The surface that the binder covered on the HTH-type transcriptional regulator MgrA, from Planctomycetia, was mostly helical, with a few loop residues and a mixture of nonpolar, polar and charged side chains. The binder was a 117-residue nanobody, and both chains are numbered sequentially as shown, not by an antibody scheme. All structures and outcomes here came from a prediction model, not from measurement, and real binding may differ.

Target sequence (possibly one domain of the protein): MTVDDTISMRLRRAYLTMHRAAQAHFAEFGVTVDQYVLLSVLADAEGIIQTELSERMSSDANTIGAMLRLLEQKQLVRREASETDRRAQRVYLTTIGKRLQKKLVRHSSQIHQTLEAALTPRKKQTLMKGLEEITQALQ

Starting nanobody: QVQLQESGGGLVQPGGSLRLSCAASGSILSFDVLGWYRQAPGKQRELVAAIDSGSGTYYADSVKGRFTISRDNAKNTVYLQMNSLKPEDTAVYYCTALRFPGGAKYWGQGTQVTVSS

Co-folded model of the target and the binder:
Amino acid sequence: MTVDDTISMRLRRAYLTMHRAAQAHFAEFGVTVDQYVLLSVLADAEGIIQTELSERMSSDANTIGAMLRLLEQKQLVRREASETDRRAQRVYLTTIGKRLQKKLVRHSSQIHQTLEAALTPRKKQTLMKGLEEITQALQ
Amino acid sequence: QVQLQESGGGLVQPGGSLRLSCAASGSILSFDVLGWYRQAPGKQRELVAAIDSGSGTYYADSVKGRFTISRDNAKNTVYLQMNSLKPEDTAVYYCTALRFPGGAKYWGQGTQVTVSS
Repeated sequence: MTVDDTISMRLRRAYLTMHRAAQAHFAEFGVTVDQYVLLSVLADAEGIIQTELSERMSSDANTIGAMLRLLEQKQLVRREASETDRRAQRVYLTTIGKRLQKKLVRHSSQIHQTLEAALTPRKKQTLMKGLEEITQALQ
Repeated sequence: QVQLQESGGGLVQPGGSLRLSCAASGSILSFDVLGWYRQAPGKQRELVAAIDSGSGTYYADSVKGRFTISRDNAKNTVYLQMNSLKPEDTAVYYCTALRFPGGAKYWGQGTQVTVSS
């Protein structure tokens, strides 16, 4: 068995390939793919505490802080101090951020359409179950 | 593992300029955020400047208008042009590169910048 035949390396290769394609696409809208993911998390959870956002992004405070400063400079997000702990910051989409996030969702469908076309419905369902089982096994 | 190596630090007089370089062992296009932090003796490390792949930039208020972050994708290098240097800019400057998901974060070893008469 080579390293390339492991489940982990196959997941890594597939993910990085998809990530590169998405990154080139989102650059046309002035954001990175991970900035798009962050905006999408905020669309689901407005006012999330910054430390909680870090956990949802599987990232650390310094990385999320740098990302938020870039997004604030672009006027896509804003932060407010929490009433109960002024060191805790809540993160919101701006009106511009909400509009851009919705636009990015519409334009992200090309990659998802490519993935859907690459797999039969049965293979897709089996893959989705397998990915969920792997995630749960490693929790 | 990506390696980052800073260069261009040194001793400079107030009002002078320096250009820091950060060479990456791989393509910088694979990172979402590239940046510079600094740490002065007895102080917390602070983000000085950041640049993303969409050409967005961020600068700390203390350096805005004086420092410029840029990148050369062909050379896999990030630069910090520091003009109008002040003694309070004295610090070790660290290059960083961030990749999602998982928040992979890479740090250079740091380069000393000293602004003194």

The starting design had no reliably placed binding pose. Each candidate was made from the best design so far and compared with it. Substitutions always refer to the binder.

The first candidate changed Gly54 to Asp in CDR2, where the glycine had no assignable contacts. Computed binding went down. The pose remained uncertain, so there were no contacts to explain the decline.

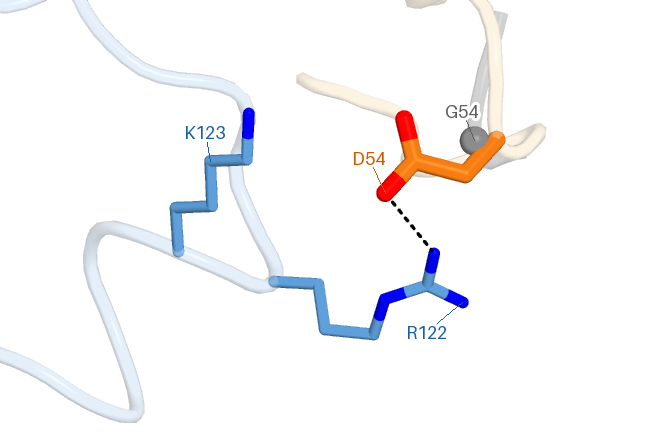
Gly54 to Asp near target Arg122 and Lys123, with the old binder laid onto the new pose, the old side chain in gray, the new one in orange and target residues in blue. In every panel, a dashed line is a polar contact in that particular model; some don't hold up in repeat predictions, and the text doesn't count them.

The second candidate combined Ala50 to Ser in CDR2 with Phe100 to Leu in CDR3, again at positions without defined partners. It scored below the starting design. No dependable pose emerged, and the effects of the two substitutions could not be separated.

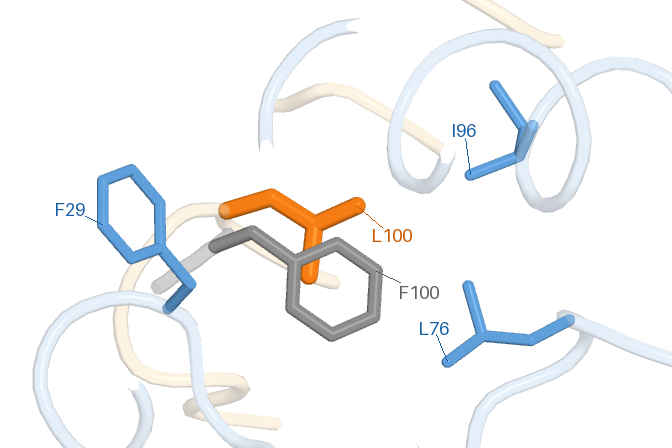
Phe100 to Leu with target Phe29, Leu76 and Ile96, the old binder overlaid on the new pose.

In CDR1, Val33 to Ile lengthened a side chain that also lacked known contacts. The substitution was predicted to be beneficial and was carried forward. The nanobody now had a defined pose, with Ile33 against target Ala66, Met67 and Leu70. The added carbon probably improved the fit to this nonpolar helical patch.

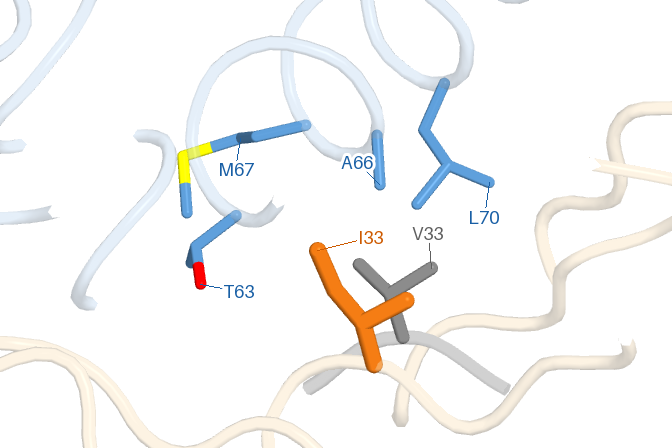
Val33 to Ile with target Thr63, Ala66, Met67 and Leu70.

Arg99 to Asp reversed the charge of a CDR3 residue that only grazed target Leu16. This was predicted to be neutral and was not kept. Asp99 had no consistent partner, suggesting that neither side chain contributed much in this setting.

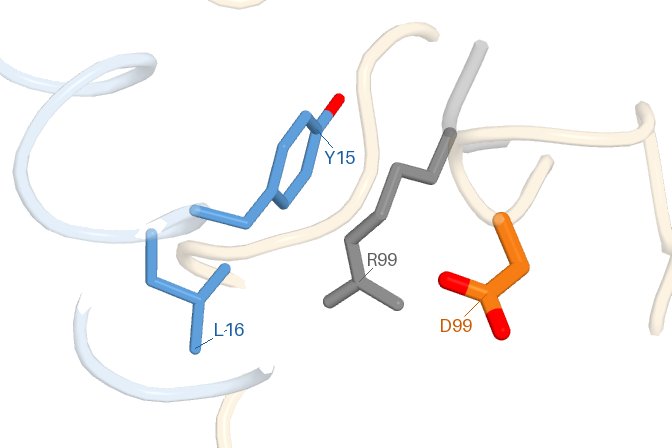
Arg99 to Asp with target Tyr15 and Leu16.

The next candidate paired Asp52 to Leu in CDR2 with Lys105 to Tyr in CDR3. Asp52 had rested against target Thr32, hydrogen-bonded to Gln35 and formed a salt bridge with Lys74, while Lys105 had formed a salt bridge with target Asp60. The candidate was expected to be a far weaker binder. The pose became unreliable, possibly because two charge pairs were removed at once, although neither substitution could be singled out.

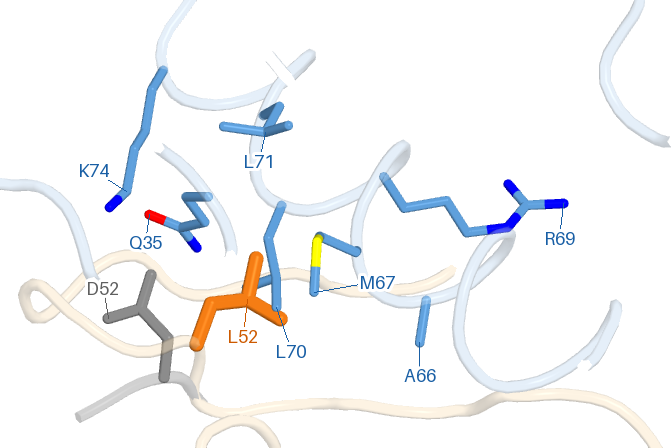
Asp52 to Leu overlaid on the earlier pose, with target residues including Gln35, Leu70 and Lys74.

Lys105 to Ser, made alone, replaced the residue that paired with target Asp60. Computed binding went up, and this became the best design so far. Ser105 hydrogen-bonded to the same aspartate. A short hydroxyl side chain may have served this site without the cost of ordering a long, flexible lysine.

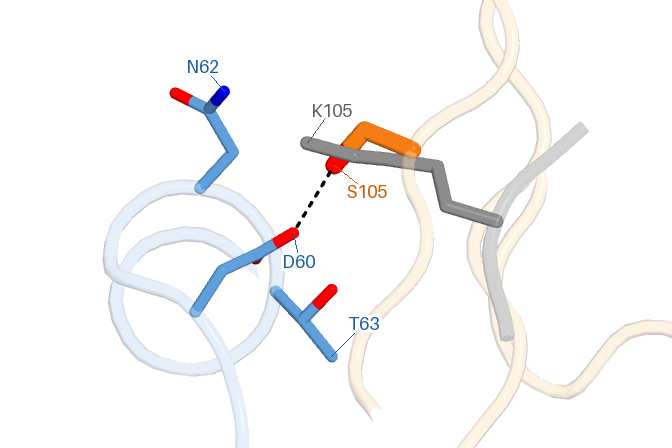
Lys105 to Ser with target Asp60, Asn62 and Thr63.

Asp52 to Ser similarly exchanged a charge for a hydroxyl, at the residue that engaged target Thr32, Gln35 and Lys74. The candidate scored far below the best design so far. Ser52 only brushed Thr32, Gln35 and Leu70, and both the hydrogen bond and the salt bridge were gone. Serine probably lacked the reach and charge that this site needed.

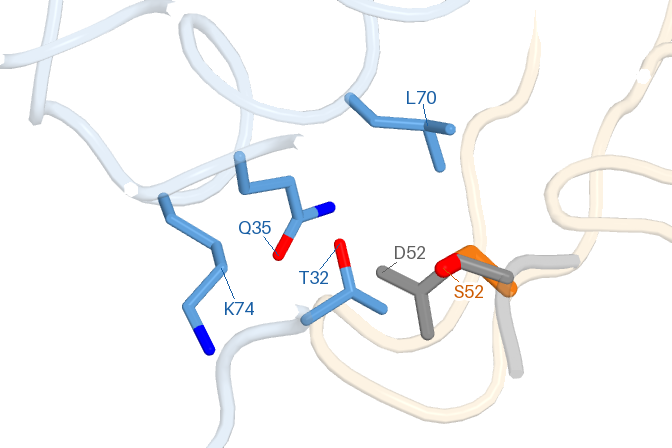
Asp52 to Ser with target Thr32, Gln35, Leu70 and Lys74.

Gly56 to Ala added a methyl group to a CDR2 residue in light contact with target Leu70 and Lys74. It was predicted to be harmful. Ala56 made the same marginal contacts, but the binder's Ala50 no longer packed against Leu70. The loop may have relied on glycine's backbone freedom to sit properly.

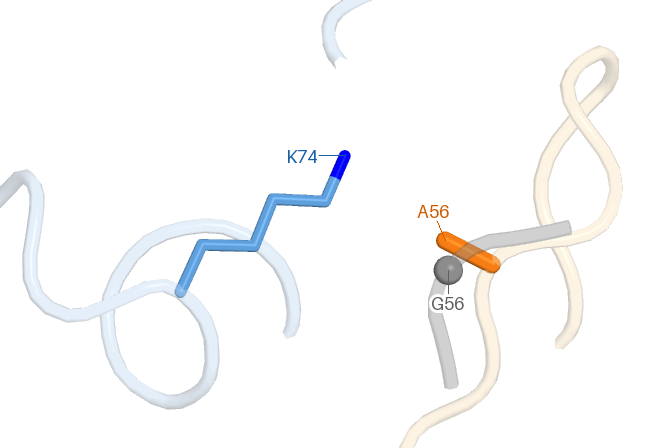
Gly56 to Ala with target Lys74.

Ser53 to Arg placed a long, positive side chain at a CDR2 position that had hydrogen-bonded to target Gln23. Computed binding was essentially unchanged, and serine stayed. Arg53 lost the bond and only skimmed His19, Gln23 and Thr32, which suggested that the bond was worth little.

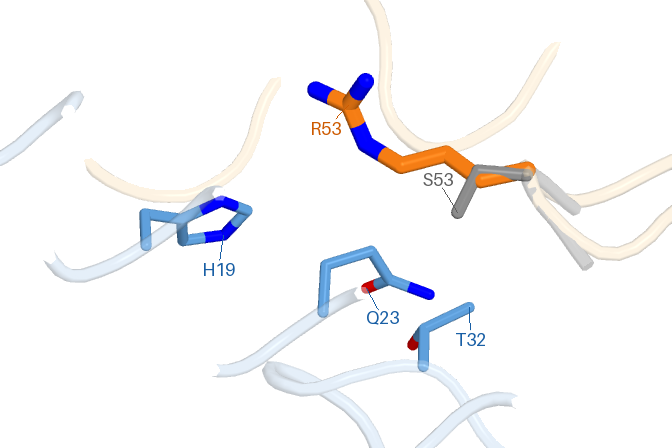
Ser53 to Arg with target His19, Gln23 and Thr32.

Ser53 to Met put a nonpolar side chain in place of the same partner of Gln23. This was predicted to be harmless but brought no gain, and it was not adopted. Met53 made only faint contact with target Thr32. Like the arginine, it probably had room without finding a useful partner.

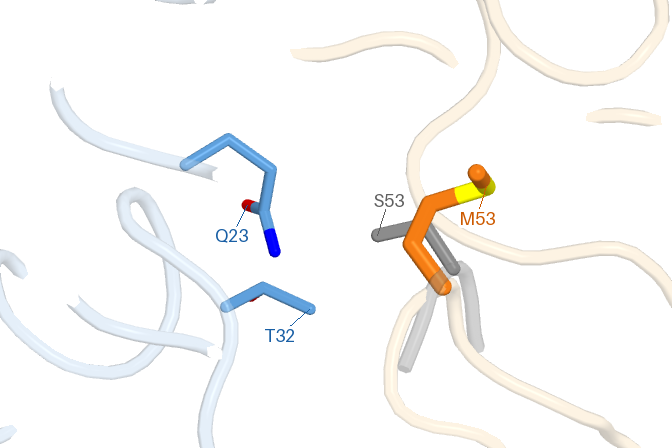
Ser53 to Met with target Gln23 and Thr32.

Asp52 to His put an imidazole ring in place of the carboxylate that bound target Gln35 and Lys74 beside Thr32. Computed binding went down sharply, and the nanobody could no longer be placed with confidence. Histidine can form hydrogen bonds but is bulkier and normally carries no negative charge. Together with the serine and leucine candidates, this pointed to a need for a compact acidic group.

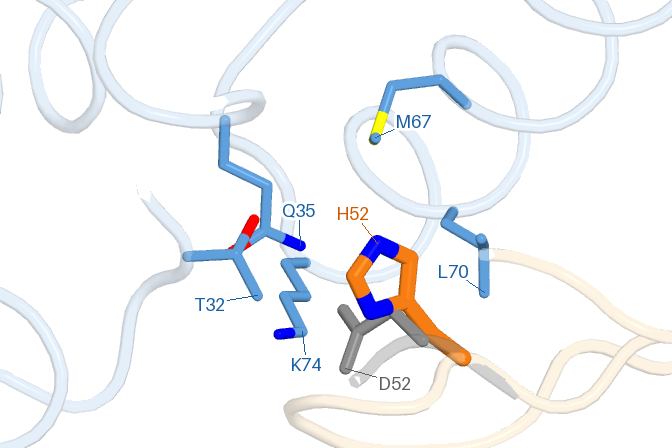
Asp52 to His with target Thr32, Gln35, Met67, Leu70 and Lys74.

Another candidate combined Ile33 to Thr with Ala50 to Gly. Ile33 had covered target Ala66, Met67 and Leu70, and Ala50 had also lain against Leu70. The pair was predicted to be deleterious. Thr33 kept only Leu70 and Gly50 hardly reached it, although the binder's Asp32 gained a hydrogen bond to target Thr32. Reduced nonpolar packing was the likely cause, but the share of each substitution was unknown.

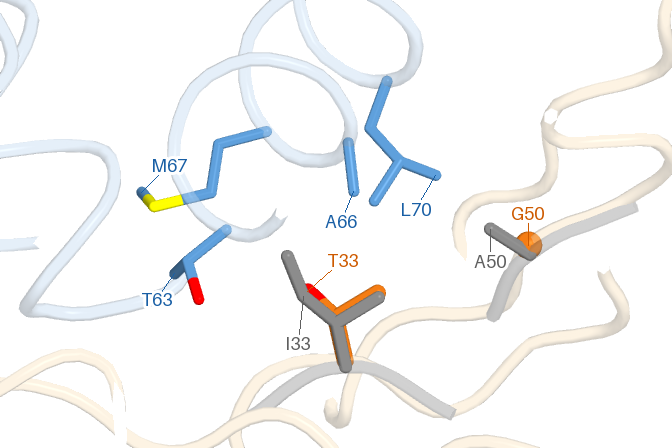
Ile33 to Thr and Ala50 to Gly with target Thr63, Ala66, Met67 and Leu70.

Ala50 to Arg enlarged the small side chain that sat against target Leu70. The result was expected to be a much weaker binder, and it had no trustworthy pose. A long, charged residue probably could not be accommodated against the nonpolar face of the helix.

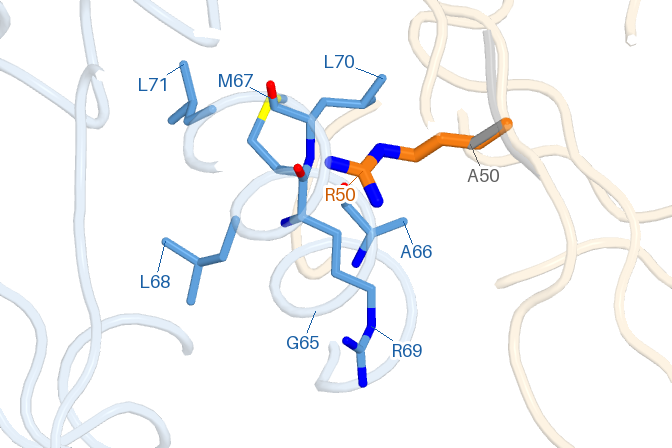
Ala50 to Arg overlaid on the earlier pose, with target residues Gly65 through Leu71.

Tyr58 to Leu replaced an aromatic CDR2 residue that lay against target Arg69 and Leu70. It was predicted to be strongly deleterious, and the defined pose was lost. Nonpolar character alone seemed insufficient, perhaps because leucine lacked the flat ring that can lie along an arginine side chain.

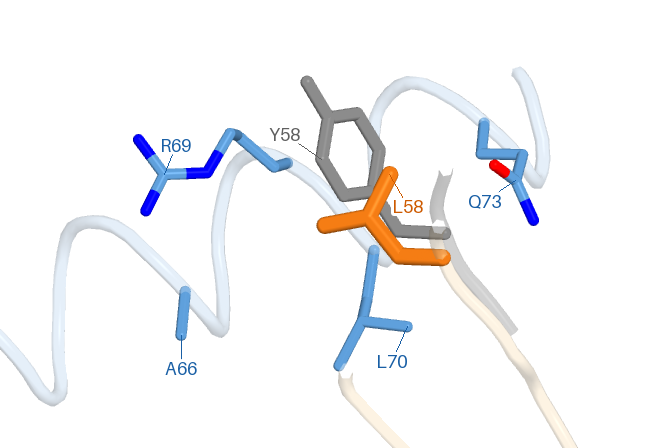
Tyr58 to Leu with target Ala66, Arg69, Leu70 and Gln73.

Arg99 to Asp was then combined with Phe100 to Gly. Arg99 had no persistent contact at this stage, whereas Phe100 packed against target Asp34, Met57, Ser59, Thr63 and Ile64. The candidate scored above the best design so far, and both substitutions were carried forward. Gly100 had no stable partner, and Asp99 lay against target Thr63 and Asp34 despite sharing the latter's charge. Elsewhere in CDR3, Leu98 left target Thr63 and Gly102 lost a backbone hydrogen bond to target Ser58. Meanwhile, binder residues Asp32, Asp52 and Ser53 gained packing against target Thr32, Leu70 and Gln23, respectively. A rearranged CDR3 may have let the other loops settle closer. Asp99 alone had been neutral in an earlier background, but Gly100 was never tested alone, so the gain belonged to the pair.

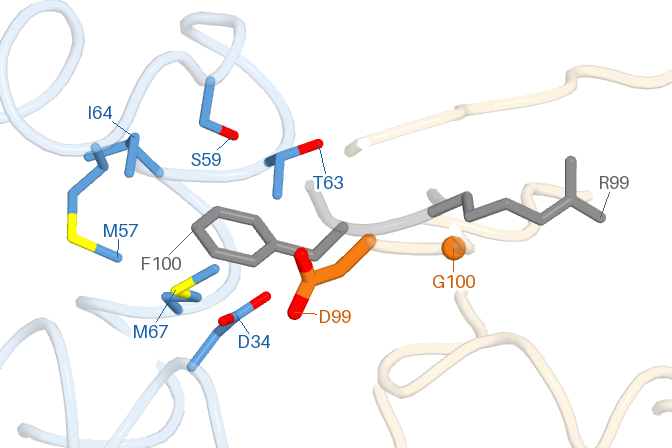
Phe100 to Gly and Arg99 to Asp with target Asp34, Met57, Ser59, Thr63, Ile64 and Met67.

Gly54 to Phe added a ring where the glycine had lightly touched target Gln23, Ala27, Gly30, Val31 and Thr32. The substitution was predicted to be neutral and was not retained. Phe54 packed against all of these except Gln23, to which the binder's Asp32 gained a hydrogen bond. However, Asp52 lost its packing against target Thr32 and Leu70, and Ser53 lost its bond to Gln23. The gains and losses may have cancelled.

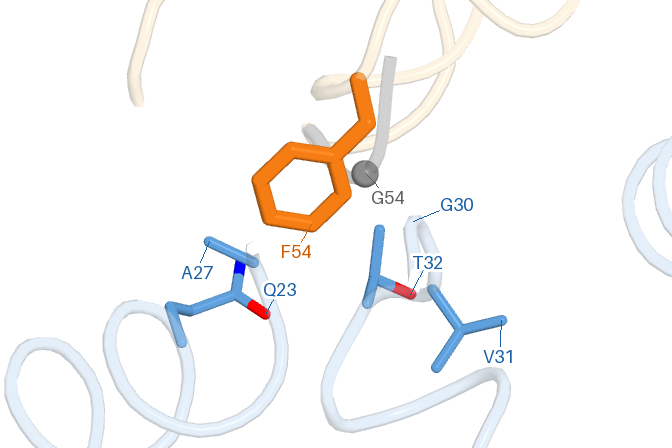
Gly54 to Phe with target Gln23, Ala27, Gly30, Val31 and Thr32.

Asp32 to Thr neutralized a CDR1 residue that hydrogen-bonded to target His19, packed against target Thr32 and sat near the like-charged Asp34. Computed binding went down. The new threonine packed against and hydrogen-bonded to target Asp34 instead, and CDR3 gained packing through Leu98 and Pro101. In CDR2, Asp52 drew away from Leu70 and Ser53 from Gln23. Those losses, along with the His19 bond, probably outweighed any relief of charge repulsion.

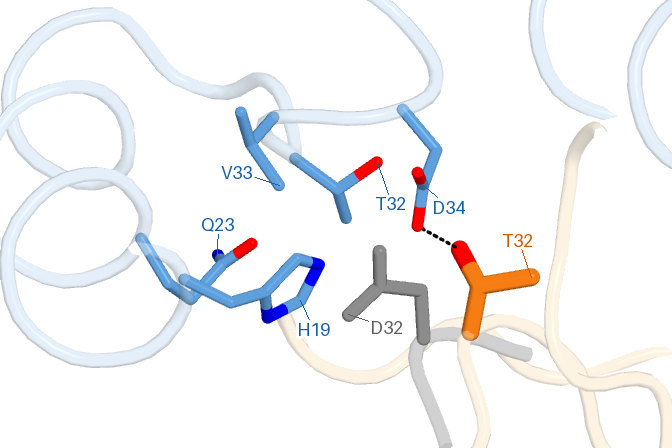
Asp32 to Thr with target His19, Gln23, Thr32, Val33 and Asp34.

Tyr58 to Asp replaced a residue that packed against target Arg69 and Leu70 and by now also hydrogen-bonded to Arg69. The candidate scored far below the best design so far. Asp58 still touched both residues, formed a salt bridge with Arg69 and hydrogen-bonded to Gln73. The binder's Asp32 and Leu98 also gained contacts, but Ser53 lost target Gln23 and Ser105 lost its bond to Asp60. As with leucine, the aromatic ring appeared to be the missing feature, and a complementary charge did not make up for it.

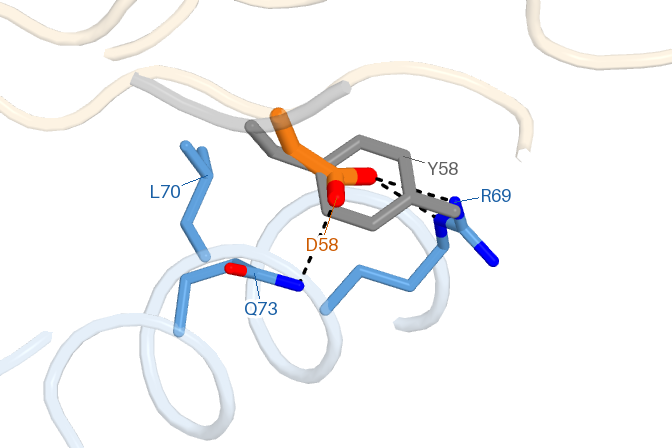
Tyr58 to Asp with target Arg69, Leu70 and Gln73.

The best design overall carried Val33 to Ile, Arg99 to Asp, Phe100 to Gly and Lys105 to Ser. It was expected to be a far stronger binder than the starting nanobody, although its interface was modelled with only moderate confidence.

Final nanobody: QVQLQESGGGLVQPGGSLRLSCAASGSILSFDILGWYRQAPGKQRELVAAIDSGSGTYYADSVKGRFTISRDNAKNTVYLQMNSLKPEDTAVYYCTALDGPGGASYWGQGTQVTVSS

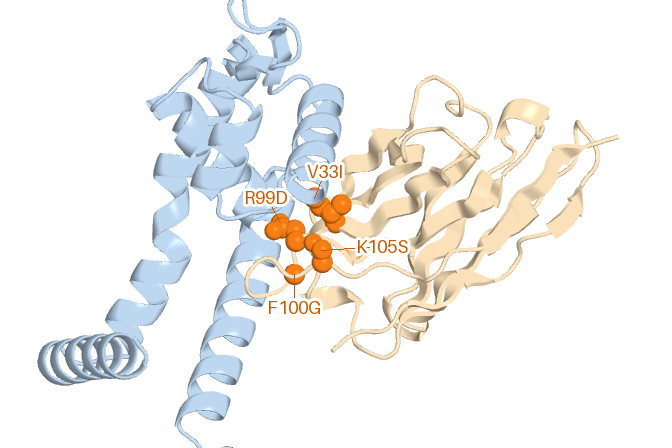
The whole final complex, with the target in pale blue, the binder in pale orange and the side chains that differ from the start as orange spheres.

The predictions favored a binder that covered the nonpolar patch at target Ala66, Met67 and Leu70, using isoleucine at position 33, a small alanine at 50 and an aromatic tyrosine at 58 that also engaged Arg69. Beside that patch, they strongly favored Asp52 for target Gln35 and Lys74. They also preferred Asp32 facing target His19, glycine at 56, a short serine at 105 facing target Asp60 and Thr63, and Asp99 and Gly100 as a pair. Framework residues Tyr37, Leu47 and Trp107 contacted the same helix around target Asn62, Ala66 and Arg69, and Pro101 lay against Leu16, but none of these was varied. Position 53 tolerated long side chains and position 54 a phenylalanine, without predicted benefit. The changes to avoid, according to the predictions, were removing the acid at 52 or the ring at 58, placing a bulky charge at 50, and shrinking 33 and 50 together.